Researcher: The binder covers a patch near the start of an oxidoreductase molybdopterin-binding domain-containing protein from Nitrospiraceae, taking in short helices and neighbouring loops.

The target is: MQSLYFTRKTLTQLPSAHQVFELPTLMPGMNVRGVKLQALLDVVTLNVGADHVTFESQDGKFSACLTIKQAADFGILVYEQDGASFPSERGGPFRLVTPGLGDLCANVKQVGRVIFSKGLIPDSRPPQACPEKE

The starting nanobody is: QVQLVESGGGLVRTGGSLRLSCAASGSIFGLTITKWYRQAPGLQREWIATIWDDGKVTYASSVEGRFTGSRENEETVYLYLNNLEPEDTAVYYCEVIELSTLKSYWGQGTQVTVSS

Co-folded model of the target and the binder:
Amino acid sequence: MQSLYFTRKTLTQLPSAHQVFELPTLMPGMNVRGVKLQALLDVVTLNVGADHVTFESQDGKFSACLTIKQAADFGILVYEQDGASFPSERGGPFRLVTPGLGDLCANVKQVGRVIFSKGLIPDSRPPQACPEKE
Amino acid sequence: QVQLVESGGGLVRTGGSLRLSCAASGSIFGLTITKWYRQAPGLQREWIATIWDDGKVTYASSVEGRFTGSRENEETVYLYLNNLEPEDTAVYYCEVIELSTLKSYWGQGTQVTVSS
């Protein structure tokens, strides 16, 4: 399986059109910064036939498997608050959110691994995987 | 107006080594990543390594342990090819991606030929 590499420095350099500076439903009133996953997916070279991406927490206890299209269309990787690393108590340094994905939304705190695959990998999302607010 | 030139290819015996370079000229502003690819005759182009903006290198499994990438500076990266085998015979290409725009620049390729 192929994995994705990123740092806060890399994420901050991605085009301004892909940067997200507010999440009014999930993080209302917070001065946060995230990046649309489309920008990261545009720089990765995928193995032939890869069509899914799985985000795992650092402790391996949570995961969400999305189609690459779902990740590109809805995925936001939150990496900064108030000009600093996104705080660990809020799921930093990197947190996946998917606003607008409806019943298939994902919220992975403390992202550790990002893994591409051919086909779906079973994930650990509960039936109500989308927290409405933090 | 960015030009990329790969160099360092050539003929080498099985078990030999080569150093490829990818050098950019012209104006690239901000951080870049560099990707290495190869294409053997009759095959599709294969990704083999990415040299990230911070100097971290990620490899395709086919070359991990034998090939080593490094960044010399903002304009030049290297790919060290060690323990070469005839199956490594290909034209090797670099692609540079400017992170702030996601614009992509390609070199013309350098031939690597590994003899028995």

Numbering runs sequentially along each chain, with no antibody scheme. Where does the nanobody sit?

Modeller: Its CDR1 spans the target's helical K9, Q13 and V43 and reaches loop residue T45, which the framework also touches. CDR2 lies against target Y5, T10 and V43, and CDR3 against Q13, P15 and A39. All structures and binding effects here are computed, not measured. Each design is compared with the parent, the best one so far.

Researcher: What do L31→F in CDR1 and L99→F in CDR3 do?

Modeller: The design ranks worse, so the parent stays. F31 lies against target K9 and Q13 as leucine does, while F99 extends from Q13 to T10, L14 and V43. But binder I33 and W52 lose target V43, and D53 loses its hydrogen bond to target T10. The rings may crowd their neighbours out.

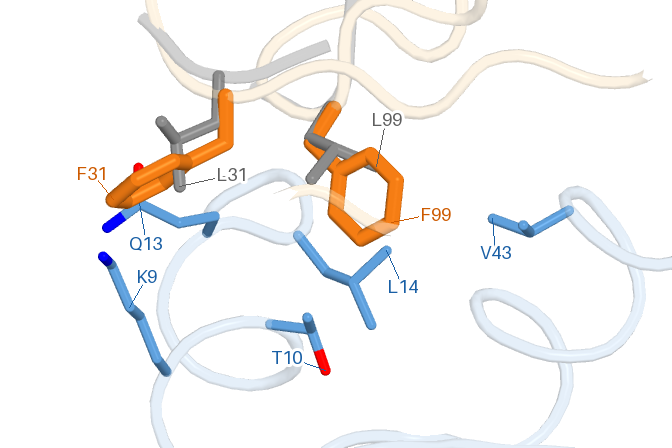
L31→F and L99→F beside target K9, T10, Q13, L14 and V43, with old side chains gray, new ones orange and target residues blue. Only one of the repeated predictions is pictured each time, with dashes for its possible hydrogen bonds; the text counts only contacts that most of the models share.

Researcher: How about D54→F and T58→Q, both in CDR2?

Modeller: This design ranks better and becomes the parent. F54 trades aspartate's hydrogen bond to target Y5 for packing along the Y5, F6 and T7 loop. T58 has no lasting contact, whereas the longer Q58 hydrogen-bonds to the backbone of target S3, in a strand. Binder W52 moves from target Y5 to L4 and T10, and S61 gains a backbone hydrogen bond to target N47, though Y37 loses its bond to target T45. Either swap could account for the gain.

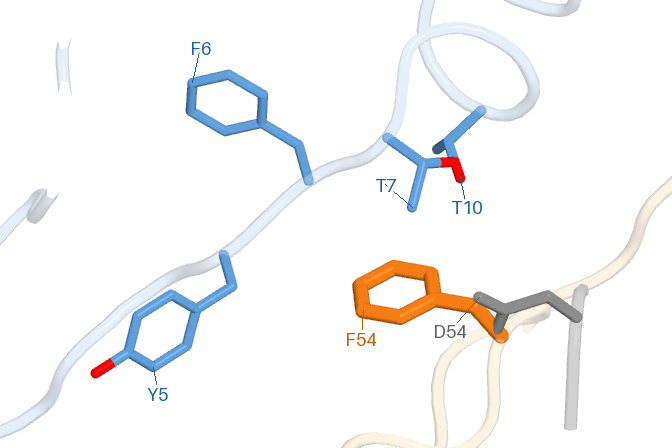
D54→F beside target Y5, F6, T7 and T10.

Researcher: And L31→P with K35→H, both in CDR1?

Modeller: It ranks far worse, with no reliable placement on the target. In the parent, K35 hydrogen-bonds to target T45 and the backbone of V43. Histidine may be too short to do both, and proline could distort CDR1 where L31 meets target K9 and Q13.

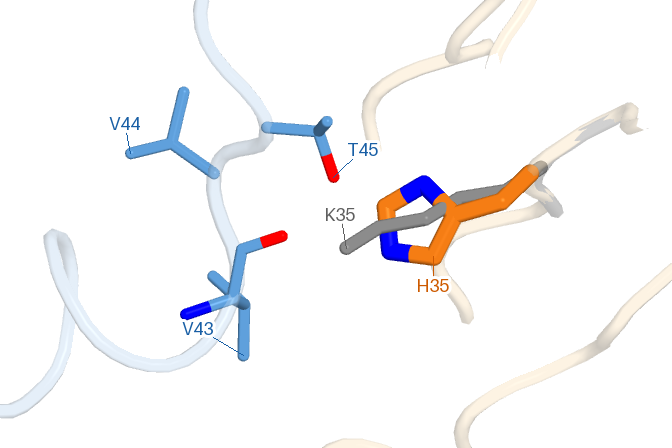
K35→H laid onto the parent's pose, near target V43, V44 and T45.

Researcher: What happens with F54→A and L99→F?

Modeller: The ranking is far worse. Alanine keeps none of F54's packing along the target loop, and F99 rests on target T10 instead of Q13. Binder W52 and D53 stop packing against T10, while L31 starts to. A lost ring in one place and added bulk in another could both contribute.

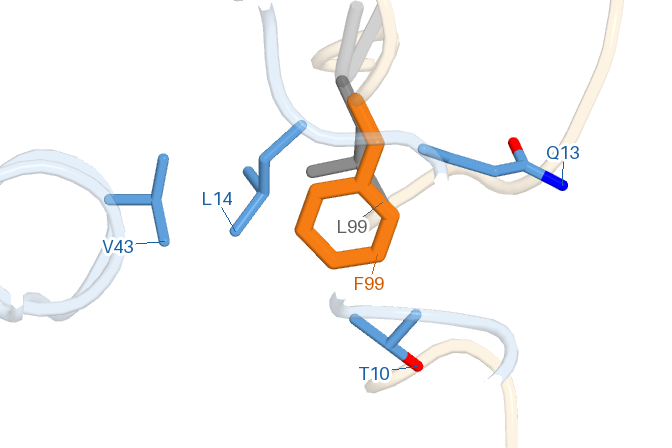
L99→F beside target T10, Q13, L14 and V43.

Researcher: What about L31→D and L99→Q?

Modeller: That pair ranks far worse, and its binding position is uncertain. Both parent leucines lean on target Q13, and L31 also on K9. Those polar residues have hydrocarbon stems, which may suit a nonpolar partner better, even though aspartate could in principle pair with lysine.

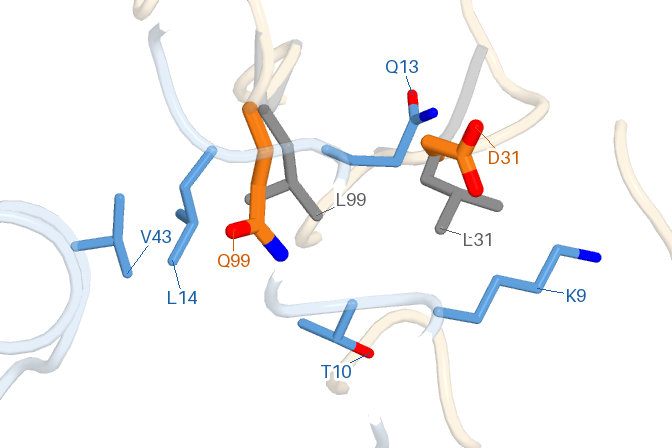
L31→D and L99→Q laid onto the parent's pose, near target K9, T10, Q13, L14 and V43.

Researcher: How do S100→V and L102→E fare in CDR3?

Modeller: They rank far worse, without a trustworthy pose. The parent's S100 bonds backbone to backbone with target Q13, and L102 rests on target P15. Valine retains the backbone atoms, but its branch might disturb their alignment, and glutamate would put a charge against proline's nonpolar ring.

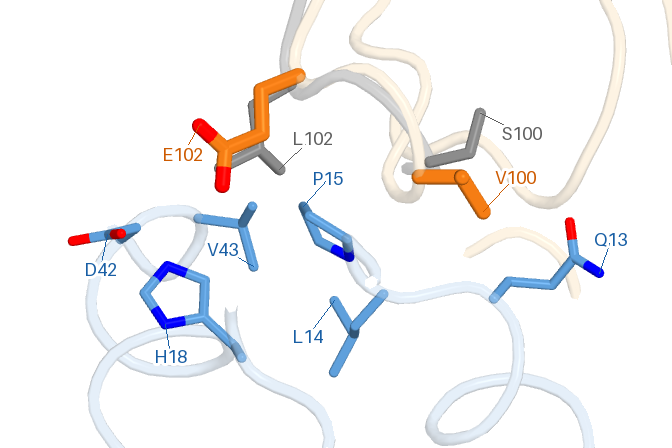
S100→V and L102→E laid onto the parent's pose, near target Q13, L14, P15, H18, D42 and V43.

Researcher: Suppose the swaps are L31→W and L99→F?

Modeller: Then the design ranks far worse, and no dependable complex emerges. Large rings replace the leucines that flank target Q13. They may not fit against this helix, but there are no credible new contacts to confirm that.

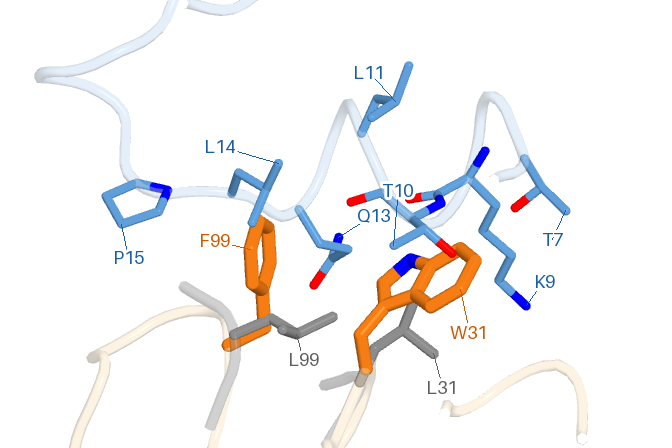
L31→W and L99→F laid onto the parent's pose, near target T7, K9, T10, Q13 and L14.

Researcher: What comes of F54→N with L99→Y?

Modeller: A worse ranking. N54 only grazes target Y5, where phenylalanine covers the loop, and Y99 shifts from target Q13 to T10. Binder W52 leaves T10, D53 loses its hydrogen bond there, and S61 loses its bond to target N47. Each design with a ring at 99 puts it against T10 and costs D53 a contact there, which suggests competition for space.

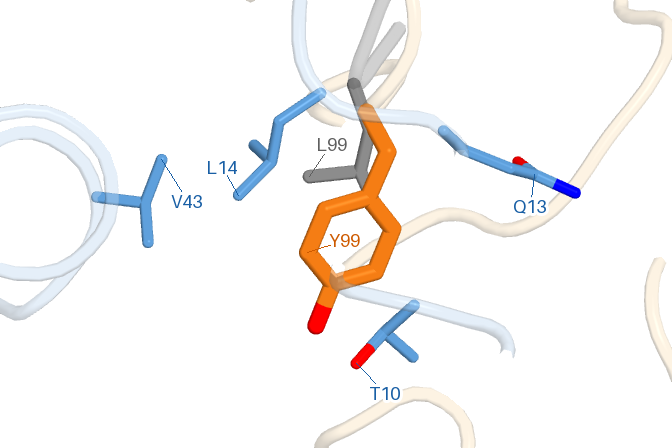
L99→Y beside target T10, Q13, L14 and V43.

Researcher: And G30→Q in CDR1 with D53→F in CDR2?

Modeller: This ranks far worse, with no convincing placement. The parent's G30 just brushes target Q13, while D53 packs against and hydrogen-bonds to target T10. Phenylalanine's side chain cannot make that bond, and replacing glycine may restrict how CDR1 bends.

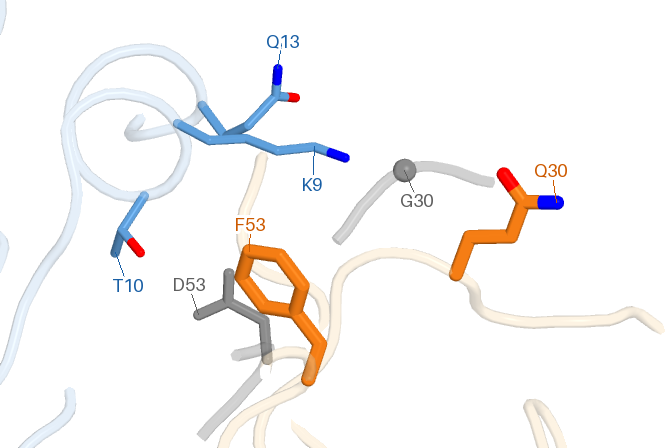
G30→Q and D53→F, with target K9, T10 and Q13.

Researcher: What do K35→V and S100→L give?

Modeller: A design that ranks far worse and cannot be placed with confidence. Valine has no side-chain donor to replace K35's bonds to target V43 and T45. Leucine adds bulk where S100 meets the backbone of target Q13. Either could be enough to unsettle the interface.

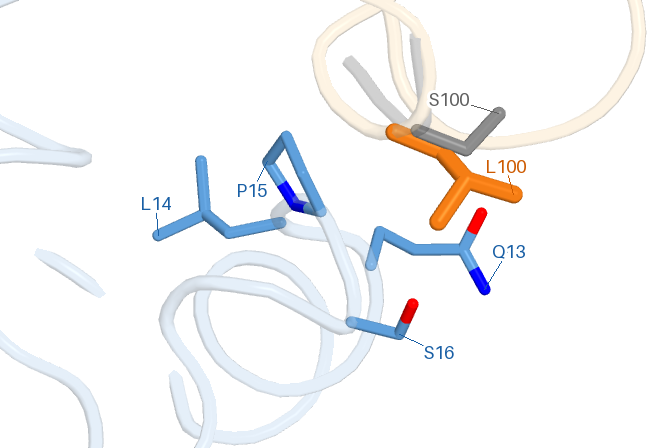
S100→L laid onto the parent's pose, near target Q13, L14, P15 and S16.

Researcher: How about F54→D and G55→M in CDR2?

Modeller: The pair ranks better and makes the new parent, with Q58 carried along. Position 54 gives up its ring's packing on target Y5 and F6. The restored aspartate hydrogen-bonds to target T7 and T10, rather than Y5 as at the start, and packs against T7 and K9. G55 has no lasting contact, but M55 lies across target L4, T7 and T10. Binder D53 exchanges its T10 contacts for a salt bridge with target K9, and L99 gains target V43 as I33 loses it. Methionine plausibly supplies nonpolar cover while the aspartates meet polar partners, though neither swap is seen alone.

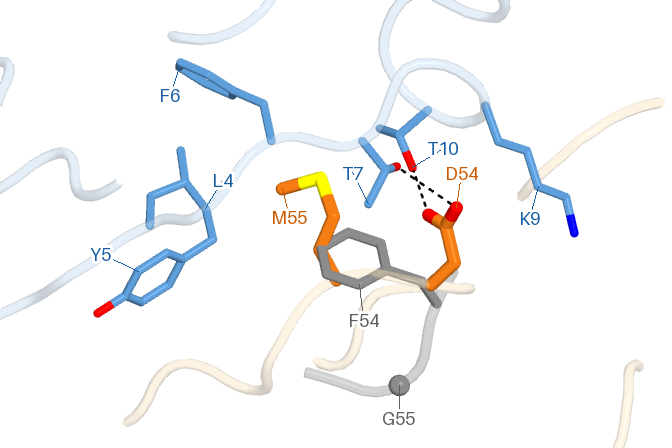
F54→D and G55→M beside target L4, Y5, F6, T7, K9 and T10.

Researcher: What about I33→L in CDR1 and E98→Q in CDR3?

Modeller: The ranking is about the same, so the parent is kept. L33 packs against target V43, which isoleucine only skims, and neither residue at 98 holds a contact. Binder L31 gains a backbone hydrogen bond to target Q13, while W52 loses target L40. These changes may offset one another.

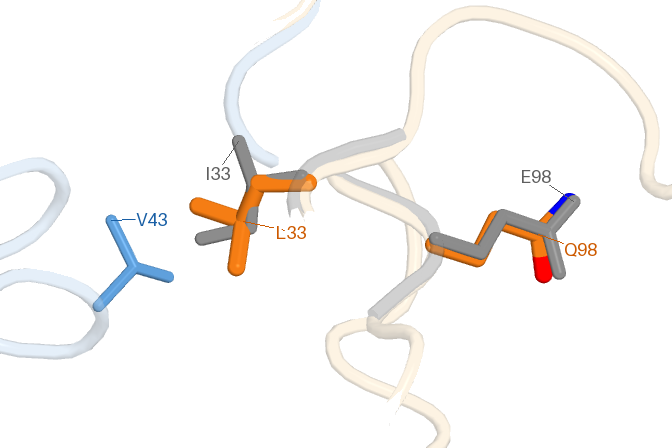
I33→L and E98→Q, with target V43.

Researcher: And L31→S with M55→L?

Modeller: Together they rank far worse. S31 keeps target Q13 but not K9, and L55 holds none of methionine's contacts with target L4, T7 and T10. Binder D53 trades its salt bridge for a hydrogen bond to target T10, D54 leaves target K9, and W52 leaves target V44. Shorter, branched leucine may lack methionine's reach, but serine could be responsible too.

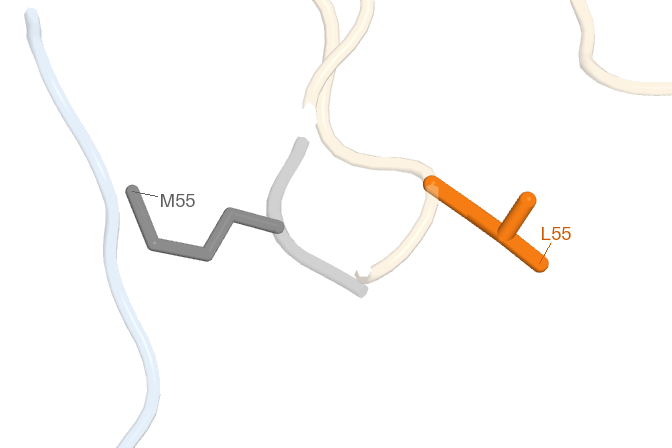
M55→L with the parent laid onto the new pose, where no target residue is near enough to draw.

Researcher: How does L31→F do alongside L99→G?

Modeller: It ranks far worse, and the pose is unreliable. Glycine removes the side chain that rests on target Q13, L14 and V43 in the parent, and may loosen CDR3. The ring at 31, where leucine meets target K9 and Q13, evidently does not compensate.

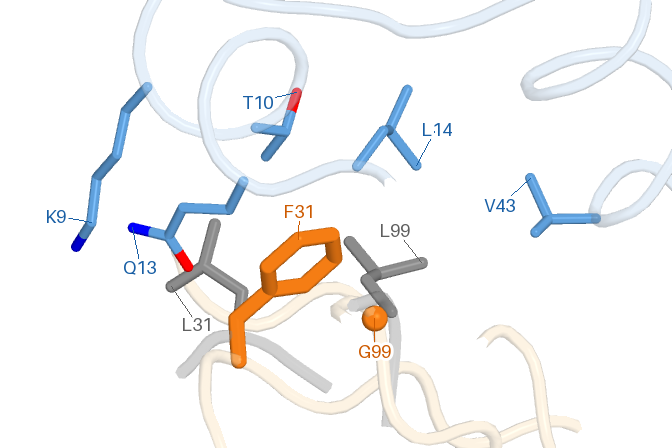
L31→F and L99→G, with target K9, T10, Q13, L14 and V43.

Researcher: What happens with L31→P and, in CDR2, K56→A?

Modeller: The design ranks worse. P31 keeps target Q13 but loses K9, while A56 still touches target Y5 as lysine does. The binder shifts: W52 leaves target L4 and L40 for Y5, and W47 loses target L46. New hydrogen bonds, from binder Y37 to target T45 and D54 to target Y5, apparently do not offset the lost packing.

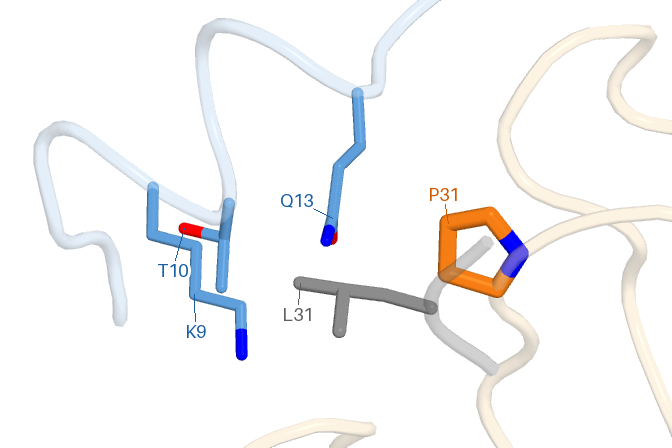
L31→P beside target K9, T10 and Q13.

Researcher: Which design comes out on top?

Modeller: The one that adds G55→M to T58→Q, with position 54 back at aspartate. It ranks far better than the start, and its interface is confidently predicted.

Its sequence is: QVQLVESGGGLVRTGGSLRLSCAASGSIFGLTITKWYRQAPGLQREWIATIWDDMKVQYASSVEGRFTGSRENEETVYLYLNNLEPEDTAVYYCEVIELSTLKSYWGQGTQVTVSS

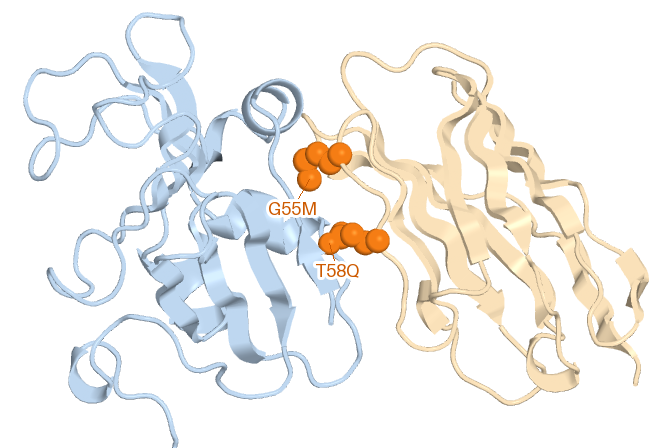
The whole final complex, with the target pale blue, the binder pale orange and side chains that differ from the start as orange spheres.

Researcher: So what does this target want from a binder?

Modeller: The predictions favor nonpolar packing bordered by well-placed polar groups. In CDR2, that means W52 against target L4, T10, L40, V43 and V44, and flexible M55 across L4, T7 and T10. Beside them, acidic D53 pairs with target K9, D54 bonds to target T7 and T10, and Q58 reaches the backbone of target S3.

They also favor medium-sized leucines at binder 31 and 99 around target Q13, another at 102 against P15 and V43, and a small serine at 100 for the backbone bond. Binder K35 supplies a long hydrogen-bond donor for target V43 and T45, with framework W47 packing on T45 and L46.

They disfavor rings, polar residues or much smaller side chains at 31 and 99, bulk at 53 or 100, charge at 102, and shortening 35 or 55. Every swap comes paired with another, so these preferences are inferences rather than isolated effects.